Engineer: The target is a DUF3996 domain-containing protein from Bacteroidia, possibly just one domain of it: MKKSIVLLTLMFFFSGIAMAQYDYAIGLRSGGTSGITLKKNYGPSAIEGIIGFWHDGFSLTALWEKNKMAFNEPGLNWIYGVGGHVAVYGDDFDGRGGPAWYDHPHEIGDGDLGLGIDGIFGLEYKIPDVPIAFGIDFKPYLEIMTEGAVLFSIDPGIGIKVAF

The starting design is a 92-residue minibinder: NEKIEEVKKQIKDKKSFLPILEKAQIDLPKAFEKQLKKIRKYYPKSPNYEKQIKYVRRHYSQINAMLTILKLIVIPLIAKAEKKLKELEEAQ

Here is the predicted structure of the unmutated complex.
């Protein structure tokens, strides 16, 4: 009599339960890209979206992330990943939390658009027994703007999320 | 005994993070100066020049604070692991 069917059934059931426990979180990030964040976990992986705001502009960021237990401490995870963003700059734009490195000096503003790639690296702590997580991270990005300007920032941030 | 070597490895791994964080903090003023030089070279007459300097300074302060926070997280974890190692060695 093969016990493989029982083991496969338990593995399937266990996998489904783990995915259901940490589906979504919504929160706030404060730092180089400040705004609203949404995160959806798929086992060890996640997708995170960030709606960032600054004076006279905004960005939309999407990140594919991994979670890994940090320092052998339950509830404390490394977060690391990659992604991309688009940015929109208005006429009164006066800074995005640090100077950009420019390959070609241009005026920024007047409806400029940016397209960028992002990395992320940080720590997130999920509090036991409450649906709150805290995080610190660096989200370095490289952005190319419509006039050929290149921007770089390390984009430090802190955040709080509520899980559902 | 195998537990002792495992805990020693965990301590070594945690400790290896502190020099990395400290070097990043030591190098941070150099990165700040490089960005200031670019602002002075490419945008010396920008109407937002003083705001850009203020934003760069704020960003580097935030980075340094976060590096300090990471050290404050790691140091107690090392102490916890060292206490566990001492207890395991005394049980020998």
């Amino acid at each position: 009599m093969k016990k493989s069917i029982v083991l496969l059934t338990l593995m399937f059931f266990f996998s489904g339960i783990a995915m259901a426990q940490y589906d979504y979180a919504i929160g706030l990030r404060s730092g180089g890209t400040s705004g609203i964040t949404l995160k959806k976990n798929y086992g060890p992986s996640a997708i995170e979206g960030i709606i960032g705001f600054w004076h006279d502009g905004f960005s939309l960021t999407a990140l594919w992330e991994k979670n890994k237990m940090a320092f052998n401490e339950p509830g404390l995870n490394w977060i690391y990943g990659v992604g991309g963003h688009v940015a929109v700059y208005g006429d009164d734009f006066d800074g995005r939390g640090g100077p950009a490195w420019y390959d070609h000096p241009h005026e920024i503003g007047d409806g400029d658009l940016g397209l960028g790639i992002d990395g992320i690296f940080g720590l997130e702590y999920k509090i036991p027994d409450v649906p709150i997580a805290f995080g610190i991270d660096f989200k370095p990005y490289l952005e190319i703007m419509t006039e050929g300007a290149v921007l770089f920032s390390i984009d430090p941030g802190i955040g709080i999320k509520v899980a559902f | 005994n195998e537990k002792i070597e495992e805990v020693k490895k965990q301590i070594k791994d945690k400790k290896s993070f502190l020099p990395i964080l400290e070097k990043a903090q030591i190098d941070l003023p150099k990165a700040f100066e490089k960005q200031l030089k670019k602002i002075r070279k490419y945008y010396p007459k920008s109407p937002n020049y003083e705001k850009q300097i203020k934003y760069v300074r704020r960003h580097y302060s935030q980075i340094n604070a976060m590096l300090t926070i990471l050290k404050l997280i790691v140091i107690p974890l090392i102490a916890k692991a060292e206490k566990k190692l001492k207890e395991l060695e005394e049980a020998q």

Where does it sit?

Analyst: Its two helices lie against the target's strands and loops. Helix 2 covers the target's hydrophobic strand residues L123, I136, F138 and P156, both helices meet target F71, and the far end of the binder reaches the loop around target D94 and P99. Every structure and binding effect here is computed by a prediction model, not measured.

Engineer: The first candidate has I63E and L70G. How does it compare with the start, our baseline?

Analyst: It is a poorer predicted binder. In helix 2, I63 rests on target F138 and P156, and L70 on target L123 and I136. The candidate has no reliable pose. Putting a charge on this nonpolar surface and removing a side chain could each hurt.

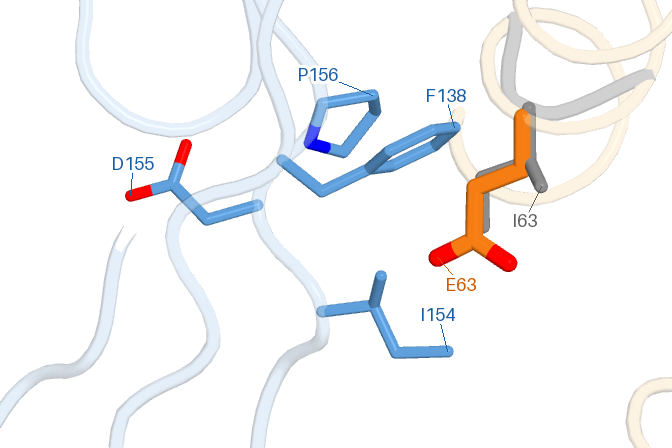
I63E, overlaid on the earlier pose, near target F138, I154 and P156, with the old side chain gray, the new one orange and target residues blue. Throughout, dashed lines are the polar contacts of just the one model drawn; a bond that most other predictions lack is treated as absent in the text.

Engineer: What about Y55L?

Analyst: It is predicted to be tolerated, with no real gain, so the baseline stays. The helix 2 tyrosine lies against target G95 and G97, while leucine only grazes that loop. The ring apparently contributes little.

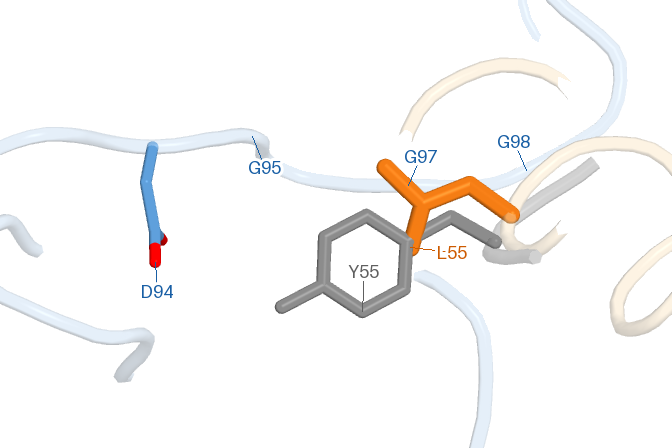
Y55L beside target D94, G95, G97 and G98.

Engineer: And K14V?

Analyst: Predicted affinity rises, and this becomes the baseline. In helix 1, lysine contacts target F71, whereas valine meets both F71 and W78. A compact hydrophobic group plausibly suits these rings better. The binder's F17 leaves them, its Q10 gains hydrogen bonds to the backbone of target M69 and F71, and its E6 forms a salt bridge with target K68.

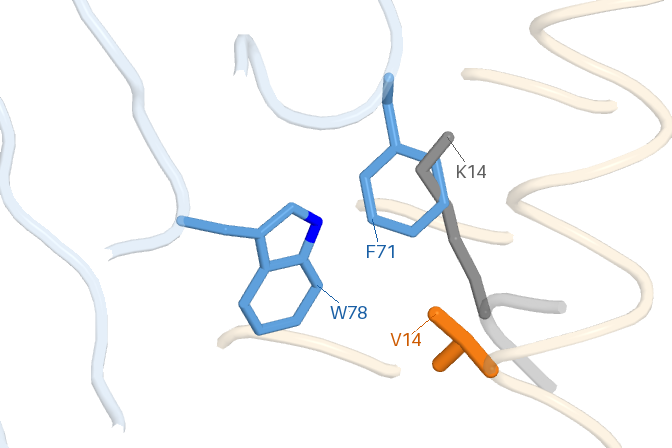
K14V near target F71 and W78, with the old binder overlaid on the new pose.

Engineer: How do Y43F and I73R do together?

Analyst: They are predicted to be severely damaging. The binder's loop residue Y43 sits on target P105, and I73 in helix 2 brushes target L123 and I136. No dependable pose remains. Arginine beside that hydrophobic patch is a plausible cause, but the lost tyrosine hydroxyl could matter too.

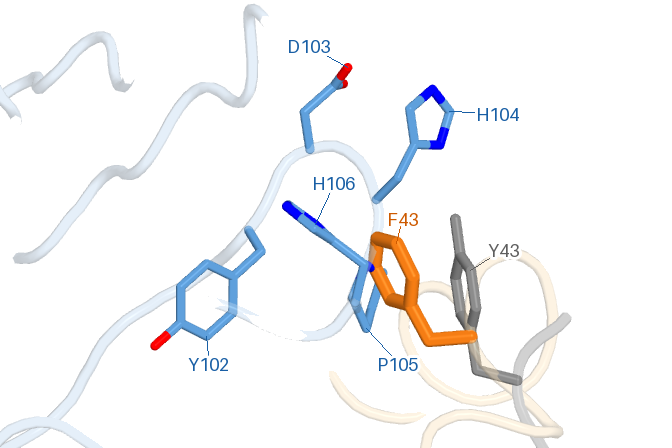
Y43F, overlaid on the earlier pose, beside target Y102, H104, P105 and H106.

Engineer: What does Q10N do?

Analyst: Predicted affinity falls steeply. From helix 1, glutamine hydrogen bonds to the backbone of target M69 and F71 and lies against A70 and F71. With asparagine, the binder cannot be placed with confidence. The amide is the same but the chain is a carbon shorter, so reach is probably what matters.

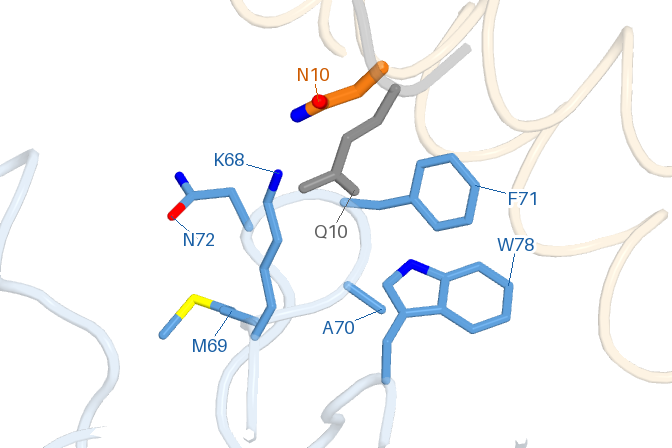
Q10N, overlaid on the earlier pose, near target M69, A70, F71 and W78.

Engineer: Next come Y55D, V56T and I63L.

Analyst: This is a much better predicted binder and the new baseline. All three are in helix 2. L63 adds target F138 to the I154 and P156 contacts that isoleucine makes, perhaps because its branching fits that patch better. D55 gives up the tyrosine's packing and its hydrogen bond to the target D94 backbone, and position 56 has no lasting contact either way. Elsewhere, the binder's F32 gains target P99 and W101. No single replacement can take the credit.

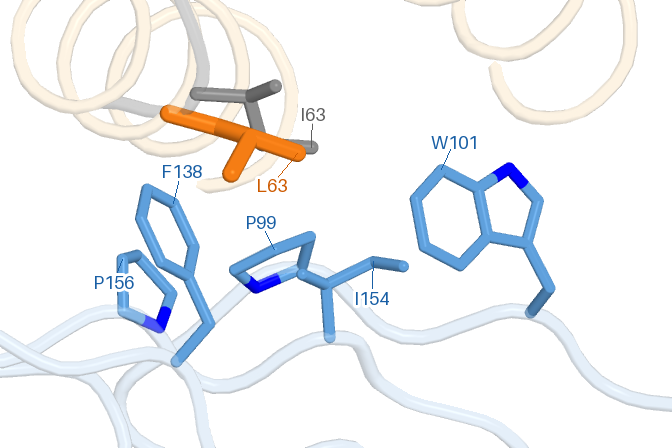
I63L among target P99, W101, F138, I154 and P156.

Engineer: What happens with K45D and L63I?

Analyst: Predicted affinity falls, so the baseline holds. Isoleucine at 63 keeps target I154 and picks up P99, but loses F138 and P156. Position 45, in the binder's loop, stays clear of the target with either side chain. That points toward leucine being preferred at 63, although the charge reversal could act indirectly.

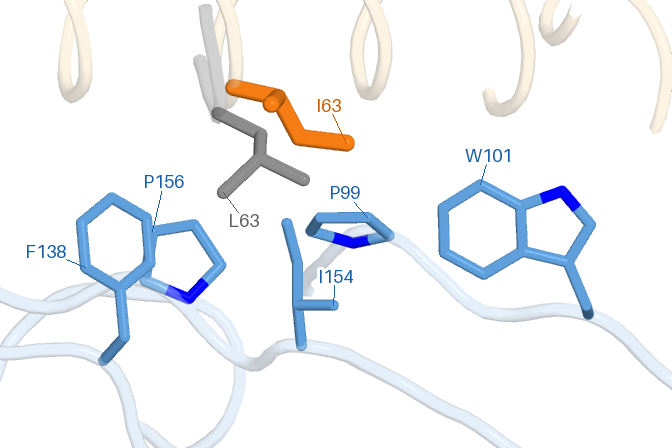
L63I near target P99, F138, I154 and P156.

Engineer: And V14L?

Analyst: It is a far poorer predicted binder. Leucine keeps target F71 but loses W78, and the pose moves. The binder loses its E6 salt bridge to target K68 and its Q10 hydrogen bond to M69. Like lysine, leucine may be too long to let helix 1 settle closely.

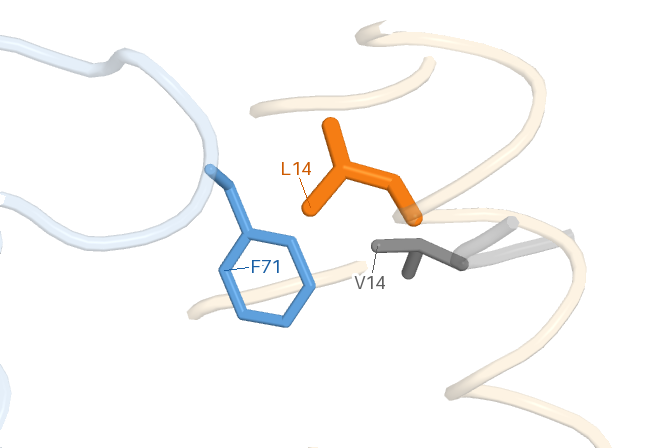
V14L beside target F71, with the old binder overlaid on the new pose.

Engineer: How about K3H, L77I and K80Q?

Analyst: The combination is predicted to be highly damaging. K3 in helix 1 only skims target N72. In helix 2, L77 lies on target F71 and L76, and K80 forms a salt bridge with target E73. The candidate lacks a trustworthy pose. Losing the charge pair or reshaping the leucine could explain it, but the effects cannot be separated.

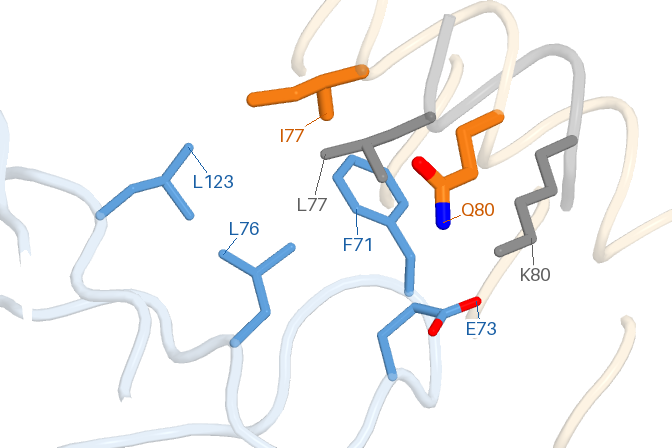
L77I and K80Q near target F71, E73, L76 and L123.

Engineer: What about K3T, A31M and Y42F?

Analyst: Predicted affinity is essentially unchanged, and the baseline stays. Along helix 1, T3 sits closer against target N72, M31 still touches target W101 but without alanine's backbone hydrogen bond, and F42 keeps the contact with target P105. The hydroxyl at 42 looks dispensable, unless gains and losses are cancelling.

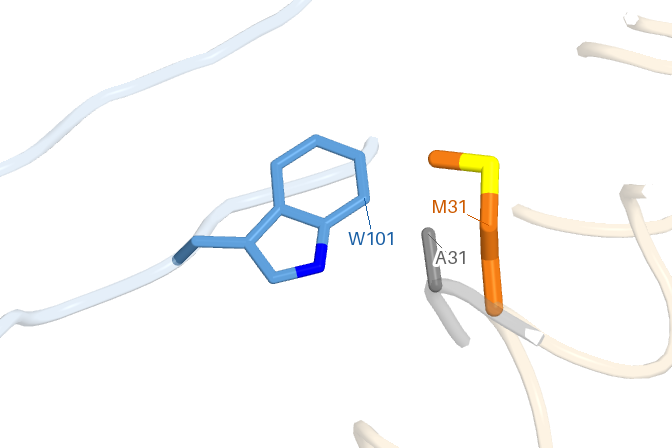
A31M beside target W101.

Engineer: And M66N with I69L?

Analyst: The pair is predicted to be advantageous and is carried forward. Methionine in helix 2 spreads over target I136, F138, P156, G157 and I158. Asparagine keeps F138 and P156 and hydrogen bonds to the backbone of D137 and G157. Satisfying backbone groups may repay the lost hydrophobic contact. L69 touches target I136 just as isoleucine does, though it may still contribute. The binder's Q35 also gains a hydrogen bond to target W101, and its Q62 meets target P156.

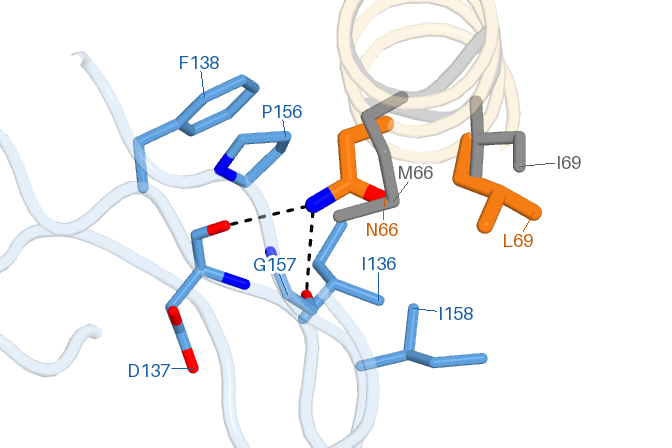
M66N and I69L near target I136, D137, F138, P156 and G157.

Engineer: How do I11L, S46K and L67Y fare?

Analyst: Predicted affinity drops sharply. L11 in helix 1 keeps target F71, and K46 in the loop loses serine's faint contact with target E107. In helix 2, Y67 reaches target P156 as well as F138. The pose changes, and the hydrogen bonds from binder Q10 to target W78 and from binder Q35 to target W101 disappear. The bulky tyrosine may displace the helix, but it is not tested alone.

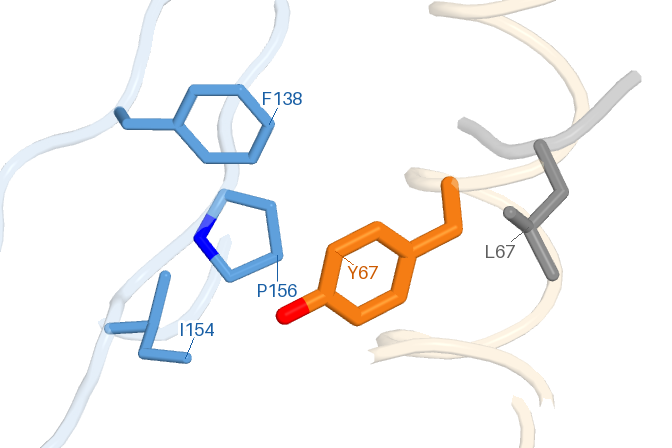
L67Y near target F138, I154 and P156.

Engineer: What about N48Y and Q62N?

Analyst: That candidate is a much poorer predicted binder. In the binder's loop, Y48 trades asparagine's contact with target D94 for a hydrogen bond to target D92. In helix 2, Q62 rests on target G31 and P156, while N62 holds no stable contact. The hydrogen bonds to target W78 and W101 go too. Either replacement could be responsible.

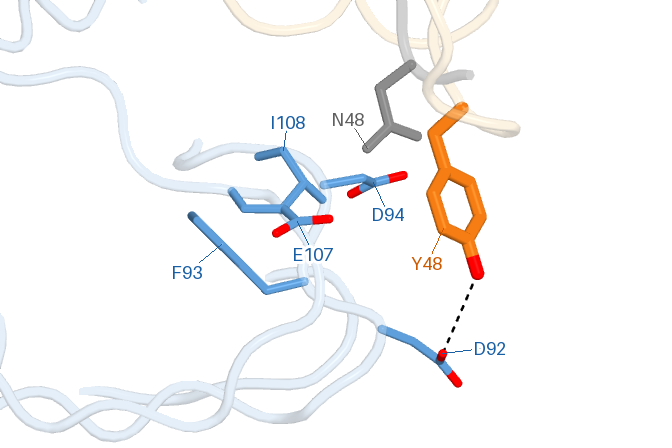
N48Y near target D92, F93, D94 and E107.

Engineer: And Q62N alone?

Analyst: By itself it is predicted to be very damaging. The contacts with target G31 and P156 vanish, the binder shifts, and both tryptophan hydrogen bonds are lost again. Glutamine's extra length probably helps hold the pose, and the previous loss needs no contribution from N48Y to explain it.

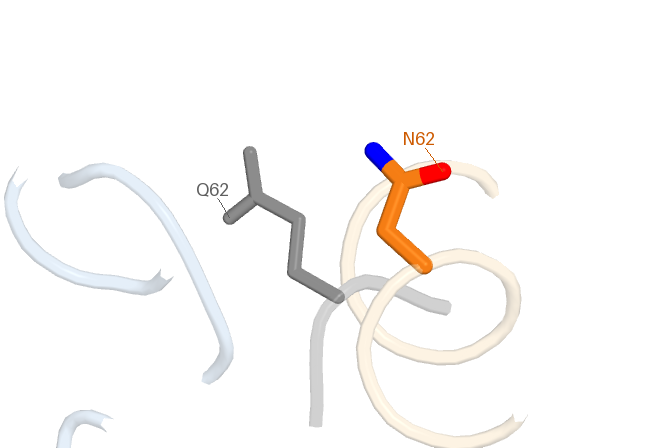
Q62N, with the old binder overlaid on the new pose and no target residue close enough to draw.

Engineer: What about Q62N with K83A?

Analyst: Predicted affinity again falls far below the baseline. Position 83 in helix 2 has no consistent target contact as lysine or alanine. N62 is again disengaged and the pose moves, so the loss resembles that of Q62N alone.

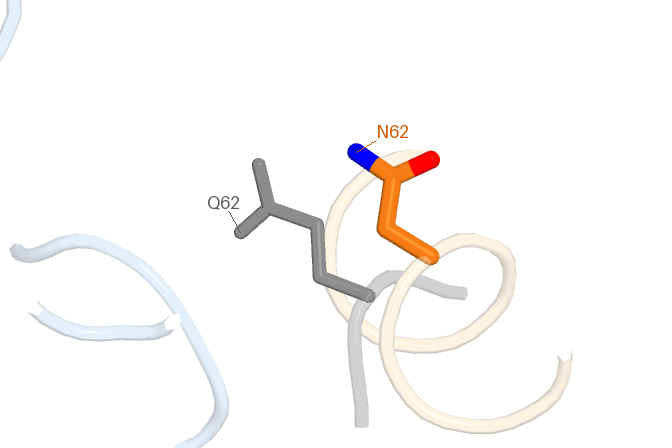
Q62N in the candidate with K83A, with the old binder overlaid on the new pose and no target residue near enough to show.

Engineer: Which design is best overall?

Analyst: The one carrying K14V, Y55D, V56T, I63L, M66N and I69L. It is a far better predicted binder than the start, with a confidently modelled interface. Its sequence is: NEKIEEVKKQIKDVKSFLPILEKAQIDLPKAFEKQLKKIRKYYPKSPNYEKQIKDTRRHYSQLNANLTLLKLIVIPLIAKAEKKLKELEEAQ

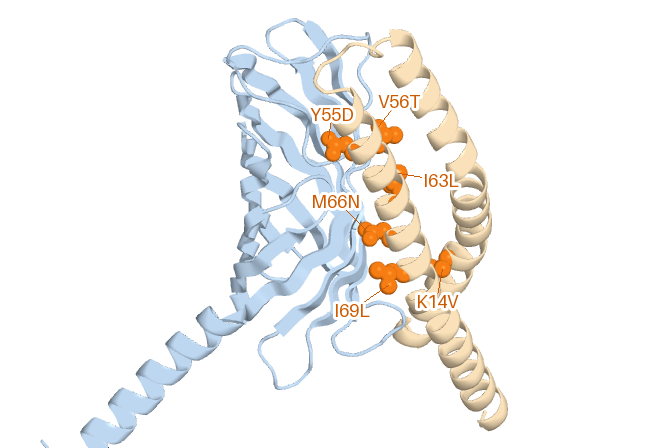
The final complex, with the target pale blue, the binder pale orange and side chains that differ from the start as orange spheres.

Engineer: So what does this target want from a binder?

Analyst: Around target F71 and W78, the predictions favor a compact valine at binder position 14 and a glutamine at 10, long enough to reach the target backbone. Over the strands, they favor glutamine at 62 and, from combined replacements, leucine at 63 and a backbone-bonding asparagine at 66. The binder's L67, L69, L70, I73, V74 and L77 supply hydrophobic cover, while E6, K51 and K80 pair with target K68, D94 and E73.

The clearest things to avoid are shortening either glutamine and enlarging position 14. Charges at 63 or 73, glycine at 70 and tyrosine at 67 are also suspect, though each appears only alongside other replacements.